Editing an antibody Fv against an SLH domain-containing protein

The target, an SLH domain-containing protein from unclassified Bacillota: MNAPVSRAEFVHILYGSMPADRYTARNSVSDNAIPDVKTGDAYAAEIYAFYRAGILTGSDQSGTFRPASSIQRCEVAAILVRMFTEAERVSITLN

The starting Fv, numbered sequentially along each chain: VH: QVQLVQSGAEVKKPGSSVKVSCKVSGGSFGDNRINWVRQAPGQGLEWMGRIIPGYDNTNYAQKFQGRVTITADESTSTAYMELSSLRSEDTAVYYCARRDKEDGFSIWGQGTMVTVSS VL: DIQMTQSPSSLSASVGDRVTITCQASQDIRKFLNWYQHKPGKAPNLLISDASTLQTGVPSRFSGSGSGTHFTFTISSLQPEDIATYYCQHTFLSPPWTFGQGTKLEIK

All structures and binding outcomes here are computed, and none has been measured.

Problem: If we put tyrosine in place of heavy-chain Arg50 and threonine in place of heavy-chain Asn57, do we lose predicted affinity?

Solution: Yes, it falls steeply, so the starting design remains the incumbent, the best so far. Arg50 hydrogen-bonds to the backbone of target Asn95, and Asn57 to that of target Asn32 and Pro35. The variant cannot be placed reliably, and either edit could be responsible.

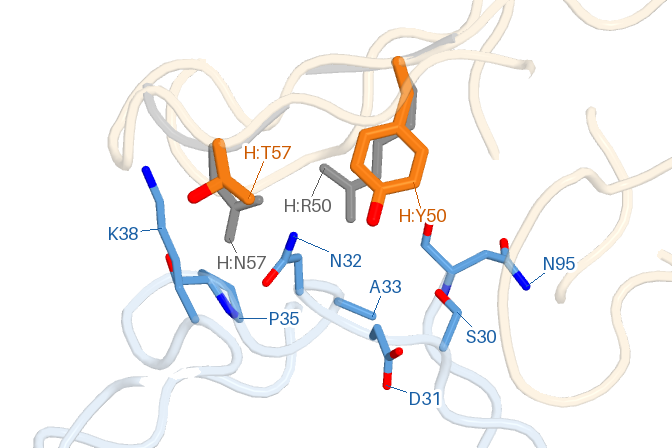
Heavy-chain Tyr50 and Thr57 overlaid on the earlier pose near target Asn32, Pro35 and Asn95, with old side chains gray, new ones orange and target residues blue. Dashes in these pictures mark polar contacts in a single prediction; the text follows the consensus of the predictions, so the two can differ.

Problem: Is glycine in place of light-chain Pro95 worth pursuing for binding?

Solution: No, predicted binding is much worse. Pro95 only grazes target Ser30, so lost contact explains little. Proline's ring may brace CDR-L3, which flexible glycine cannot do.

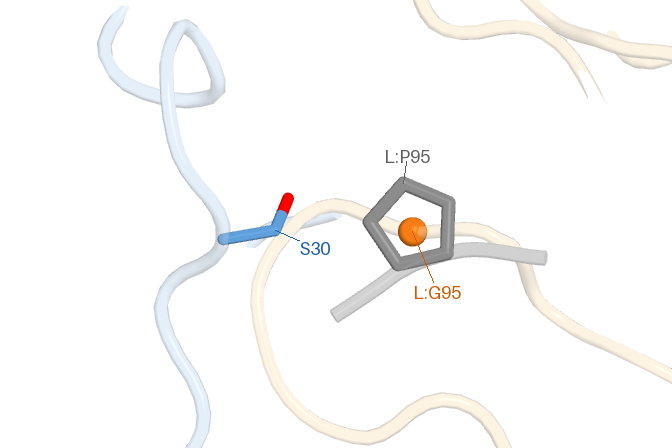
Light-chain Gly95 overlaid on the earlier pose beside target Ser30.

Problem: Tryptophan in place of heavy-chain Asp56: good idea or bad idea for binding?

Solution: Bad idea; predicted binding drops sharply, with no dependable pose. Asp56 bonds to target Lys38 through its backbone, and a large hydrophobic side chain may disturb the CDR-H2 turn presenting that bond.

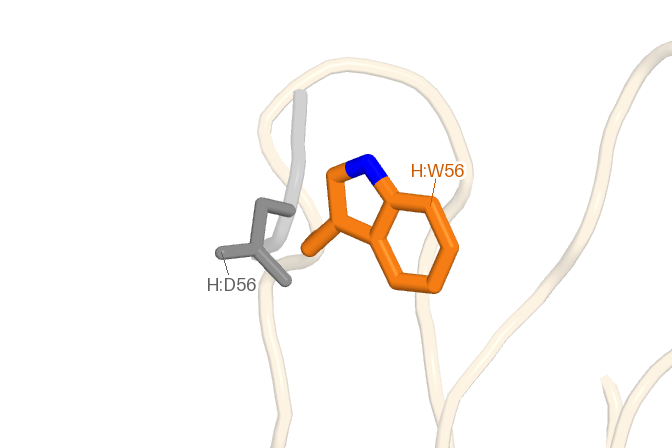
Heavy-chain Trp56 in place of Asp56, with no target residue close enough to draw.

Problem: With lysine in place of heavy-chain Arg50, is the predicted binder stronger or weaker than the incumbent?

Solution: Weaker, and its pose is uncertain. Lysine keeps the positive charge, so charge alone seems insufficient. Its flexible tip may bond to the backbone of target Asn95 less readily than arginine's flat group does.

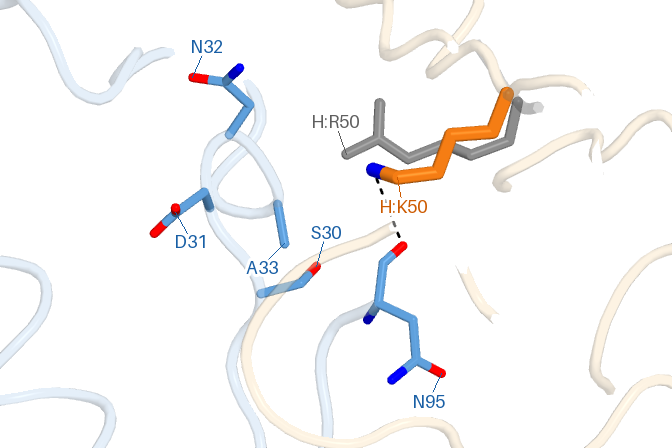
Heavy-chain Lys50 near target Ser30, Asp31 and Asn95.

Problem: Is aspartate in place of light-chain Leu93 harmful or helpful?

Solution: Harmful, by the prediction. The backbone of Leu93 bonds to target Ser28, while the variant has no trustworthy pose. A short side chain may hold its charge too near the loop to find a partner.

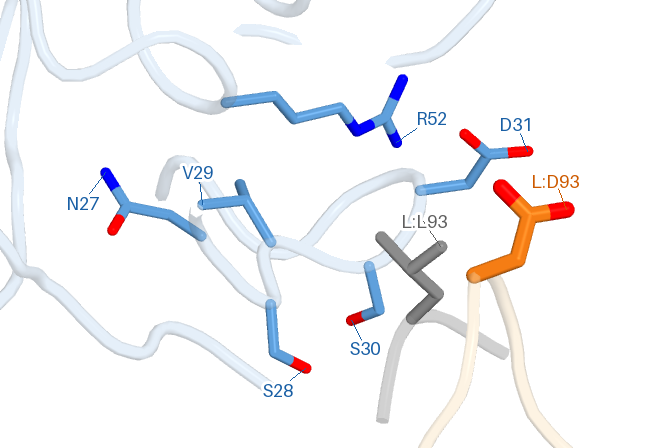
Light-chain Asp93 near target Ser28, Asp31 and Arg52.

Problem: Predict how asparagine in place of light-chain Arg30 and threonine in place of light-chain Ser94 affect complex formation.

Solution: Complex formation is predicted to be favoured, and this variant becomes the incumbent. Asn30 gives up arginine's bonds to the backbone of target Ala25 and Arg26. Thr94 brushes target Asp31, where serine had no lasting contact. These contacts hardly explain the gain, though removing a positive charge beside target Arg26 may help.

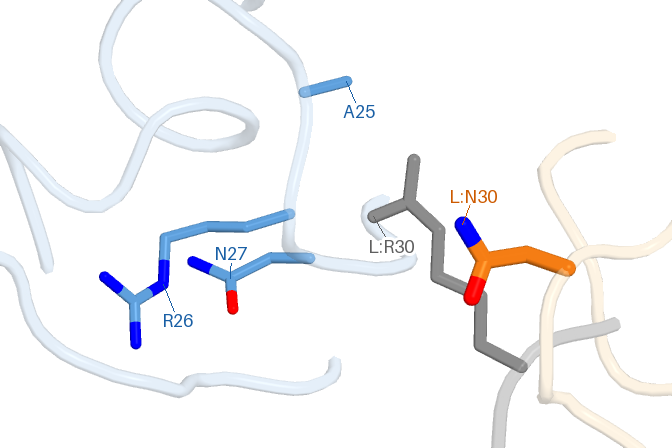
Light-chain Asn30 beside target Ala25, Arg26 and Asn27.

Problem: If we put glutamine in place of heavy-chain Arg50 and proline in place of light-chain Thr94, do we lose predicted affinity?

Solution: Yes, a great deal, and the pose becomes unreliable. Glutamine may not reproduce arginine's bond and packing with target Asn95, or proline may distort CDR-L3 beside target Asp31.

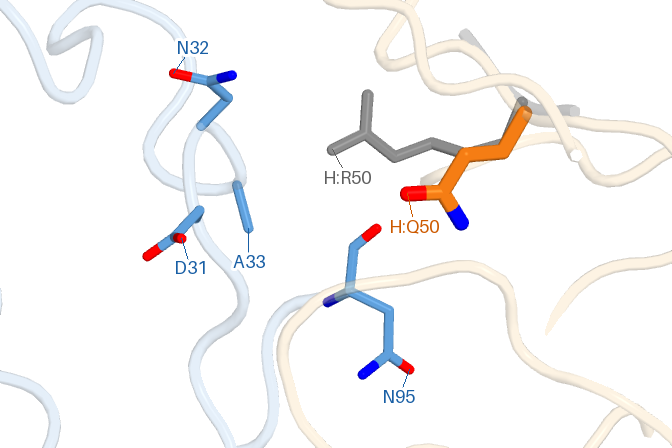
Heavy-chain Gln50 overlaid on the earlier pose near target Asp31, Ala33 and Asn95.

Problem: Is the variant with tyrosine in place of heavy-chain Phe29 and arginine in place of heavy-chain Asp31 worth pursuing?

Solution: No, it is predicted to bind far worse. Both original residues only skim target Gln61, with Asp31 also near target Ser62. Such light contacts do not explain the loss; CDR-H1 may change shape.

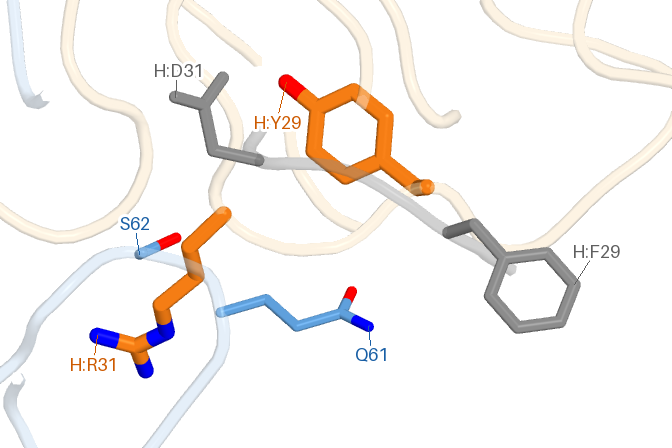
Heavy-chain Tyr29 and Arg31 overlaid on the earlier pose by target Gln61 and Ser62.

Problem: Phenylalanine in place of heavy-chain Asn32 and serine in place of heavy-chain Arg33: good idea or bad?

Solution: Bad idea; predicted affinity plunges and no pose is convincing. Asn32 bonds to target Ser62, and Arg33 to the backbone of target Ala33 and Ser62. Phenylalanine's ring cannot make such bonds, and serine is probably too short.

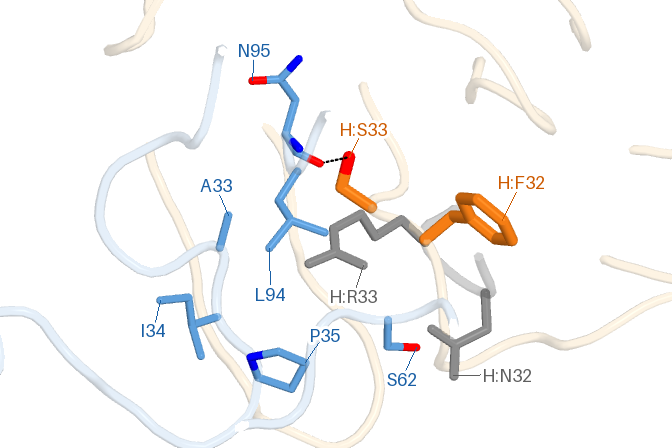
Heavy-chain Phe32 and Ser33 near target Ala33, Ser62 and Asn95.

Problem: With leucine in place of heavy-chain Asp56 and histidine in place of heavy-chain Asp103, is the predicted binder stronger or weaker than the incumbent?

Solution: Much weaker, with an unresolved pose. Asp103 rests against target Thr93, and Asp56 anchors target Lys38. Leucine, like tryptophan earlier, may be too hydrophobic for position 56, though histidine could share the blame.

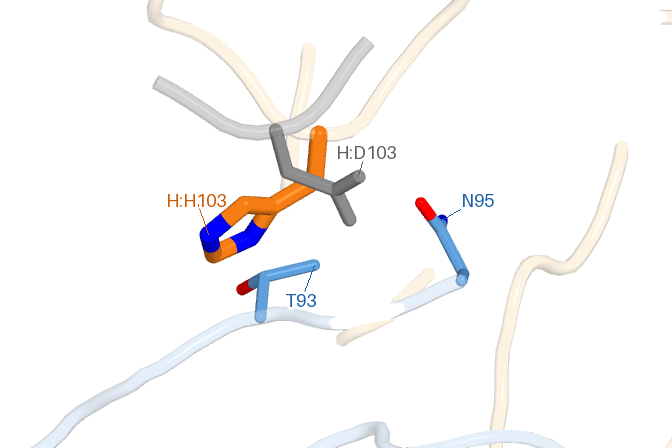
Heavy-chain His103 near target Thr93 and Asn95.

Problem: Is arginine in place of heavy-chain Asn57, with valine in place of light-chain Thr91, harmful or helpful?

Solution: Very harmful, the prediction suggests, and the variant finds no settled position. Asn57's compact amide bonds to the backbone of target Asn32, Ile34 and Pro35; arginine may overshoot and repel target Lys38. Valine removes the hydroxyl of Thr91, whose backbone bonds to target Ser28.

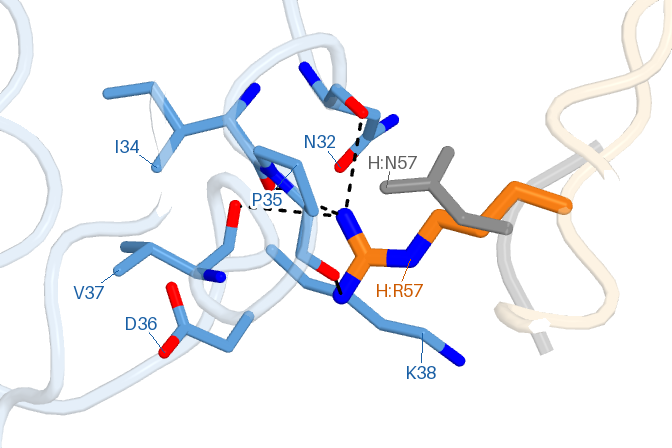
Heavy-chain Arg57 near target Asn32, Ile34, Pro35 and Lys38.

Problem: Predict how glycine in place of heavy-chain Phe105 and glutamate in place of light-chain Leu93 affect complex formation.

Solution: It is predicted to be strongly favoured, making this the incumbent. Glu93 keeps the backbone bond to target Asp31 and the contact with target Arg52 that leucine has at this stage, and adds a salt bridge to Arg52. Glutamate may reach where the shorter aspartate could not.

Position 105 has no steady target contact either way, but CDR-H3 contacts shift: heavy-chain Lys101 gains target Thr57, while heavy-chain Asp103 leaves target Thr93. Either edit could contribute.

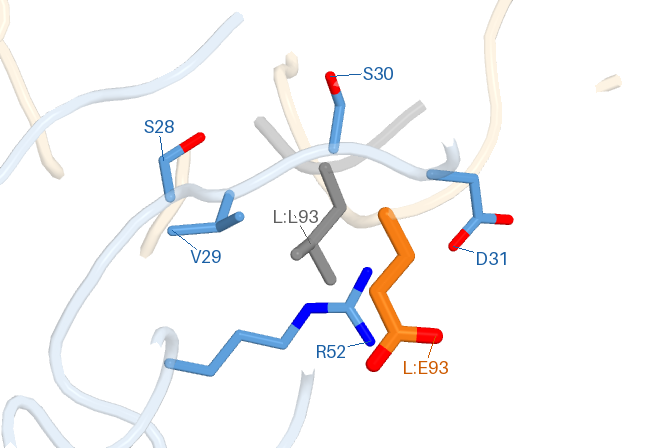
Light-chain Glu93 near target Asp31 and Arg52.

Problem: If we put tyrosine in place of light-chain Asp50, do we lose predicted affinity?

Solution: Yes, it falls. Tyrosine leans on target Arg26, which aspartate scarcely meets, but heavy-chain Tyr55, Asn57 and Lys101 lose contacts. The bulky ring may nudge the target out of position.

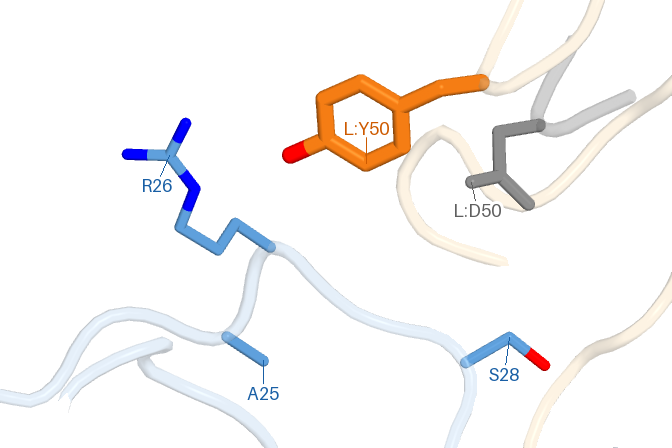
Light-chain Tyr50 beside target Ala25, Arg26 and Ser28.

Problem: Is the variant with glutamine in place of light-chain Phe32 and serine in place of light-chain Thr91 worth pursuing?

Solution: No, predicted binding is far worse. Phe32 lies along target Ala25 through Ser28; glutamine bonds to the backbone of target Asn27 but packs only against Ser28. Ser91 keeps a side-chain bond to target Ser28, yet loses the backbone bond and the contact with target Asn95. The new polar bond apparently cannot repay these losses.

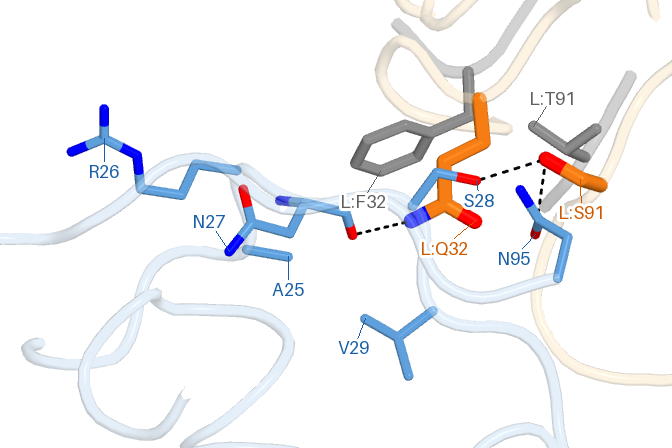
Light-chain Gln32 and Ser91 near target Ala25 through Ser28 and Asn95.

Problem: Threonine in place of heavy-chain Asn35 and tyrosine in place of heavy-chain Lys101: good idea or bad?

Solution: Bad idea; predicted binding drops a long way. Thr35 loses a faint touch on target Asn95. Tyr101 retains backbone bonding with target Thr57 and Thr93 but loses lysine's bond to the backbone of target Asp60 and its packing against Thr57 and Gly63. A slender amine probably suits this backbone-lined site better than a ring.

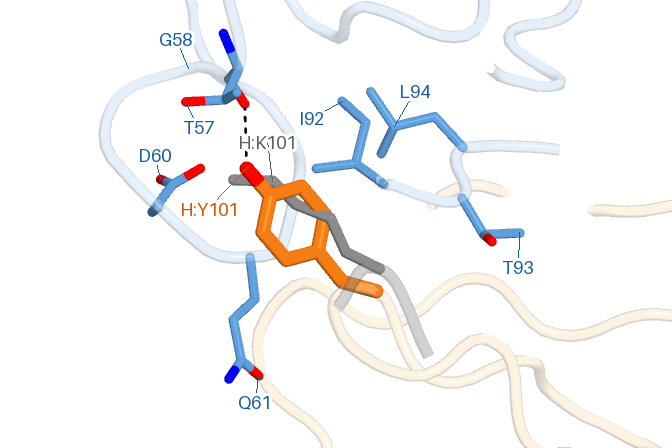
Heavy-chain Tyr101 among target Thr57, Asp60, Ile92 and Thr93.

Problem: With histidine in place of heavy-chain Arg50 and tryptophan in place of heavy-chain Tyr55, is the predicted binder stronger or weaker than the incumbent?

Solution: Neither; it is about equivalent, and the incumbent stays. His50 trades bonds to target Ser30 and Asp31 for one to the backbone of target Asn95. Trp55 trades packing against target Pro35 and Asp36 for a backbone bond to target Lys38. Gains and losses seem to cancel, so arginine is not indispensable in this combination.

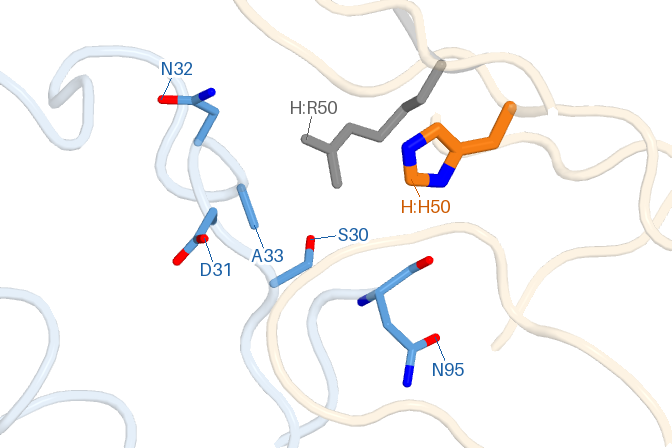
Heavy-chain His50 near target Ser30, Asp31 and Asn95.

Problem: Is valine in place of light-chain Asn30, with histidine in place of light-chain Phe32, harmful or helpful?

Solution: Markedly harmful, as modelled. Val30 loses a slight contact with target Ala25, and His32 keeps only target Ser28 from the stretch phenylalanine covers. As with glutamine, a more polar residue at 32 may cover this loop poorly, though neither edit is tested alone.

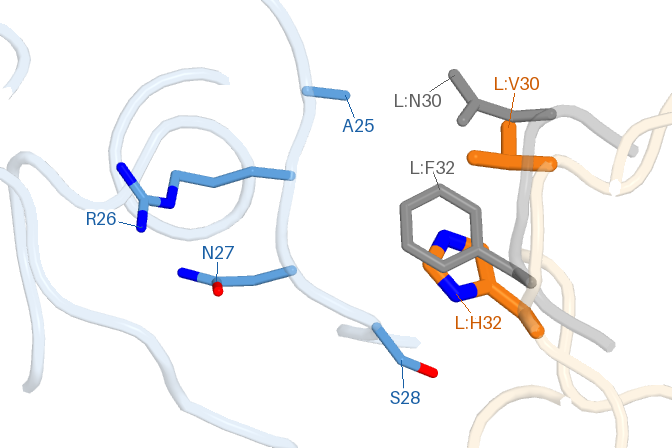
Light-chain Val30 and His32 beside target Ala25 through Ser28.

Problem: Predict how leucine in place of light-chain Trp97 affects complex formation.

Solution: It is predicted to be favoured, and the edit is kept. Tryptophan sits against target Ser30, whereas leucine sits against target Asn95. The smaller side chain may accommodate the end of the target chain more comfortably.

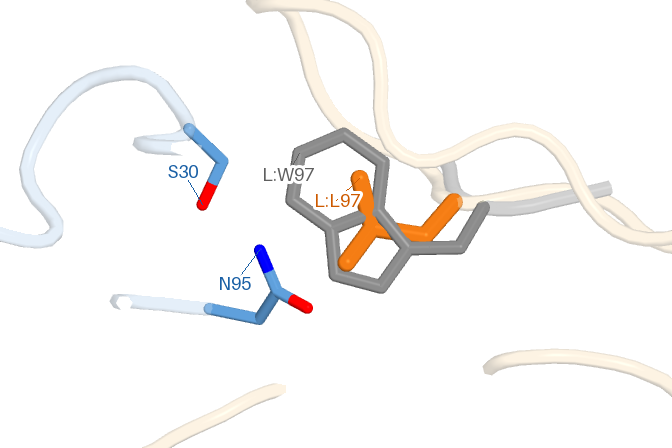
Light-chain Leu97 near target Ser30 and Asn95.

This design, with heavy-chain Gly105 and light-chain Asn30, Glu93, Thr94 and Leu97, is the overall best, predicted to bind far better than the start: VH: QVQLVQSGAEVKKPGSSVKVSCKVSGGSFGDNRINWVRQAPGQGLEWMGRIIPGYDNTNYAQKFQGRVTITADESTSTAYMELSSLRSEDTAVYYCARRDKEDGGSIWGQGTMVTVSS VL: DIQMTQSPSSLSASVGDRVTITCQASQDINKFLNWYQHKPGKAPNLLISDASTLQTGVPSRFSGSGSGTHFTFTISSLQPEDIATYYCQHTFETPPLTFGQGTKLEIK

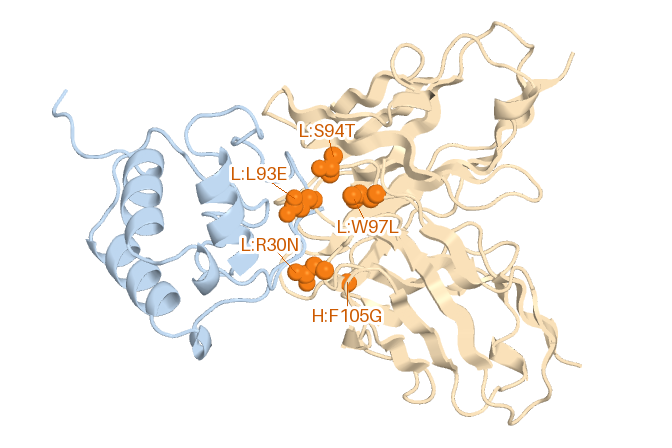
The final complex, target pale blue and binder pale orange, with changed side chains as orange spheres.

The predictions favour well-placed hydrogen bonding to this target's exposed loop backbone. On the heavy chain, that means long, charged Arg33 for target Ala33 and Ser62, compact Asn57 for target Asn32, Ile34 and Pro35, and slender Lys101 for target Thr57 and Asp60. Position 50 suits arginine near target Asn95, with histidine tolerated alongside Trp55.

On the light chain, they favour a hydrophobic ring at 32 along target Ala25 through Ser28, threonine at 91 for target Ser28, glutamate at 93 reaching target Arg52, and leucine at 97 against target Asn95. They disfavour hydrophobic replacements for heavy-chain Asp56, lysine at heavy-chain 50, and, on the light chain, tyrosine at 50, aspartate at 93 and glycine at 95. Preferences drawn from paired edits remain the least certain.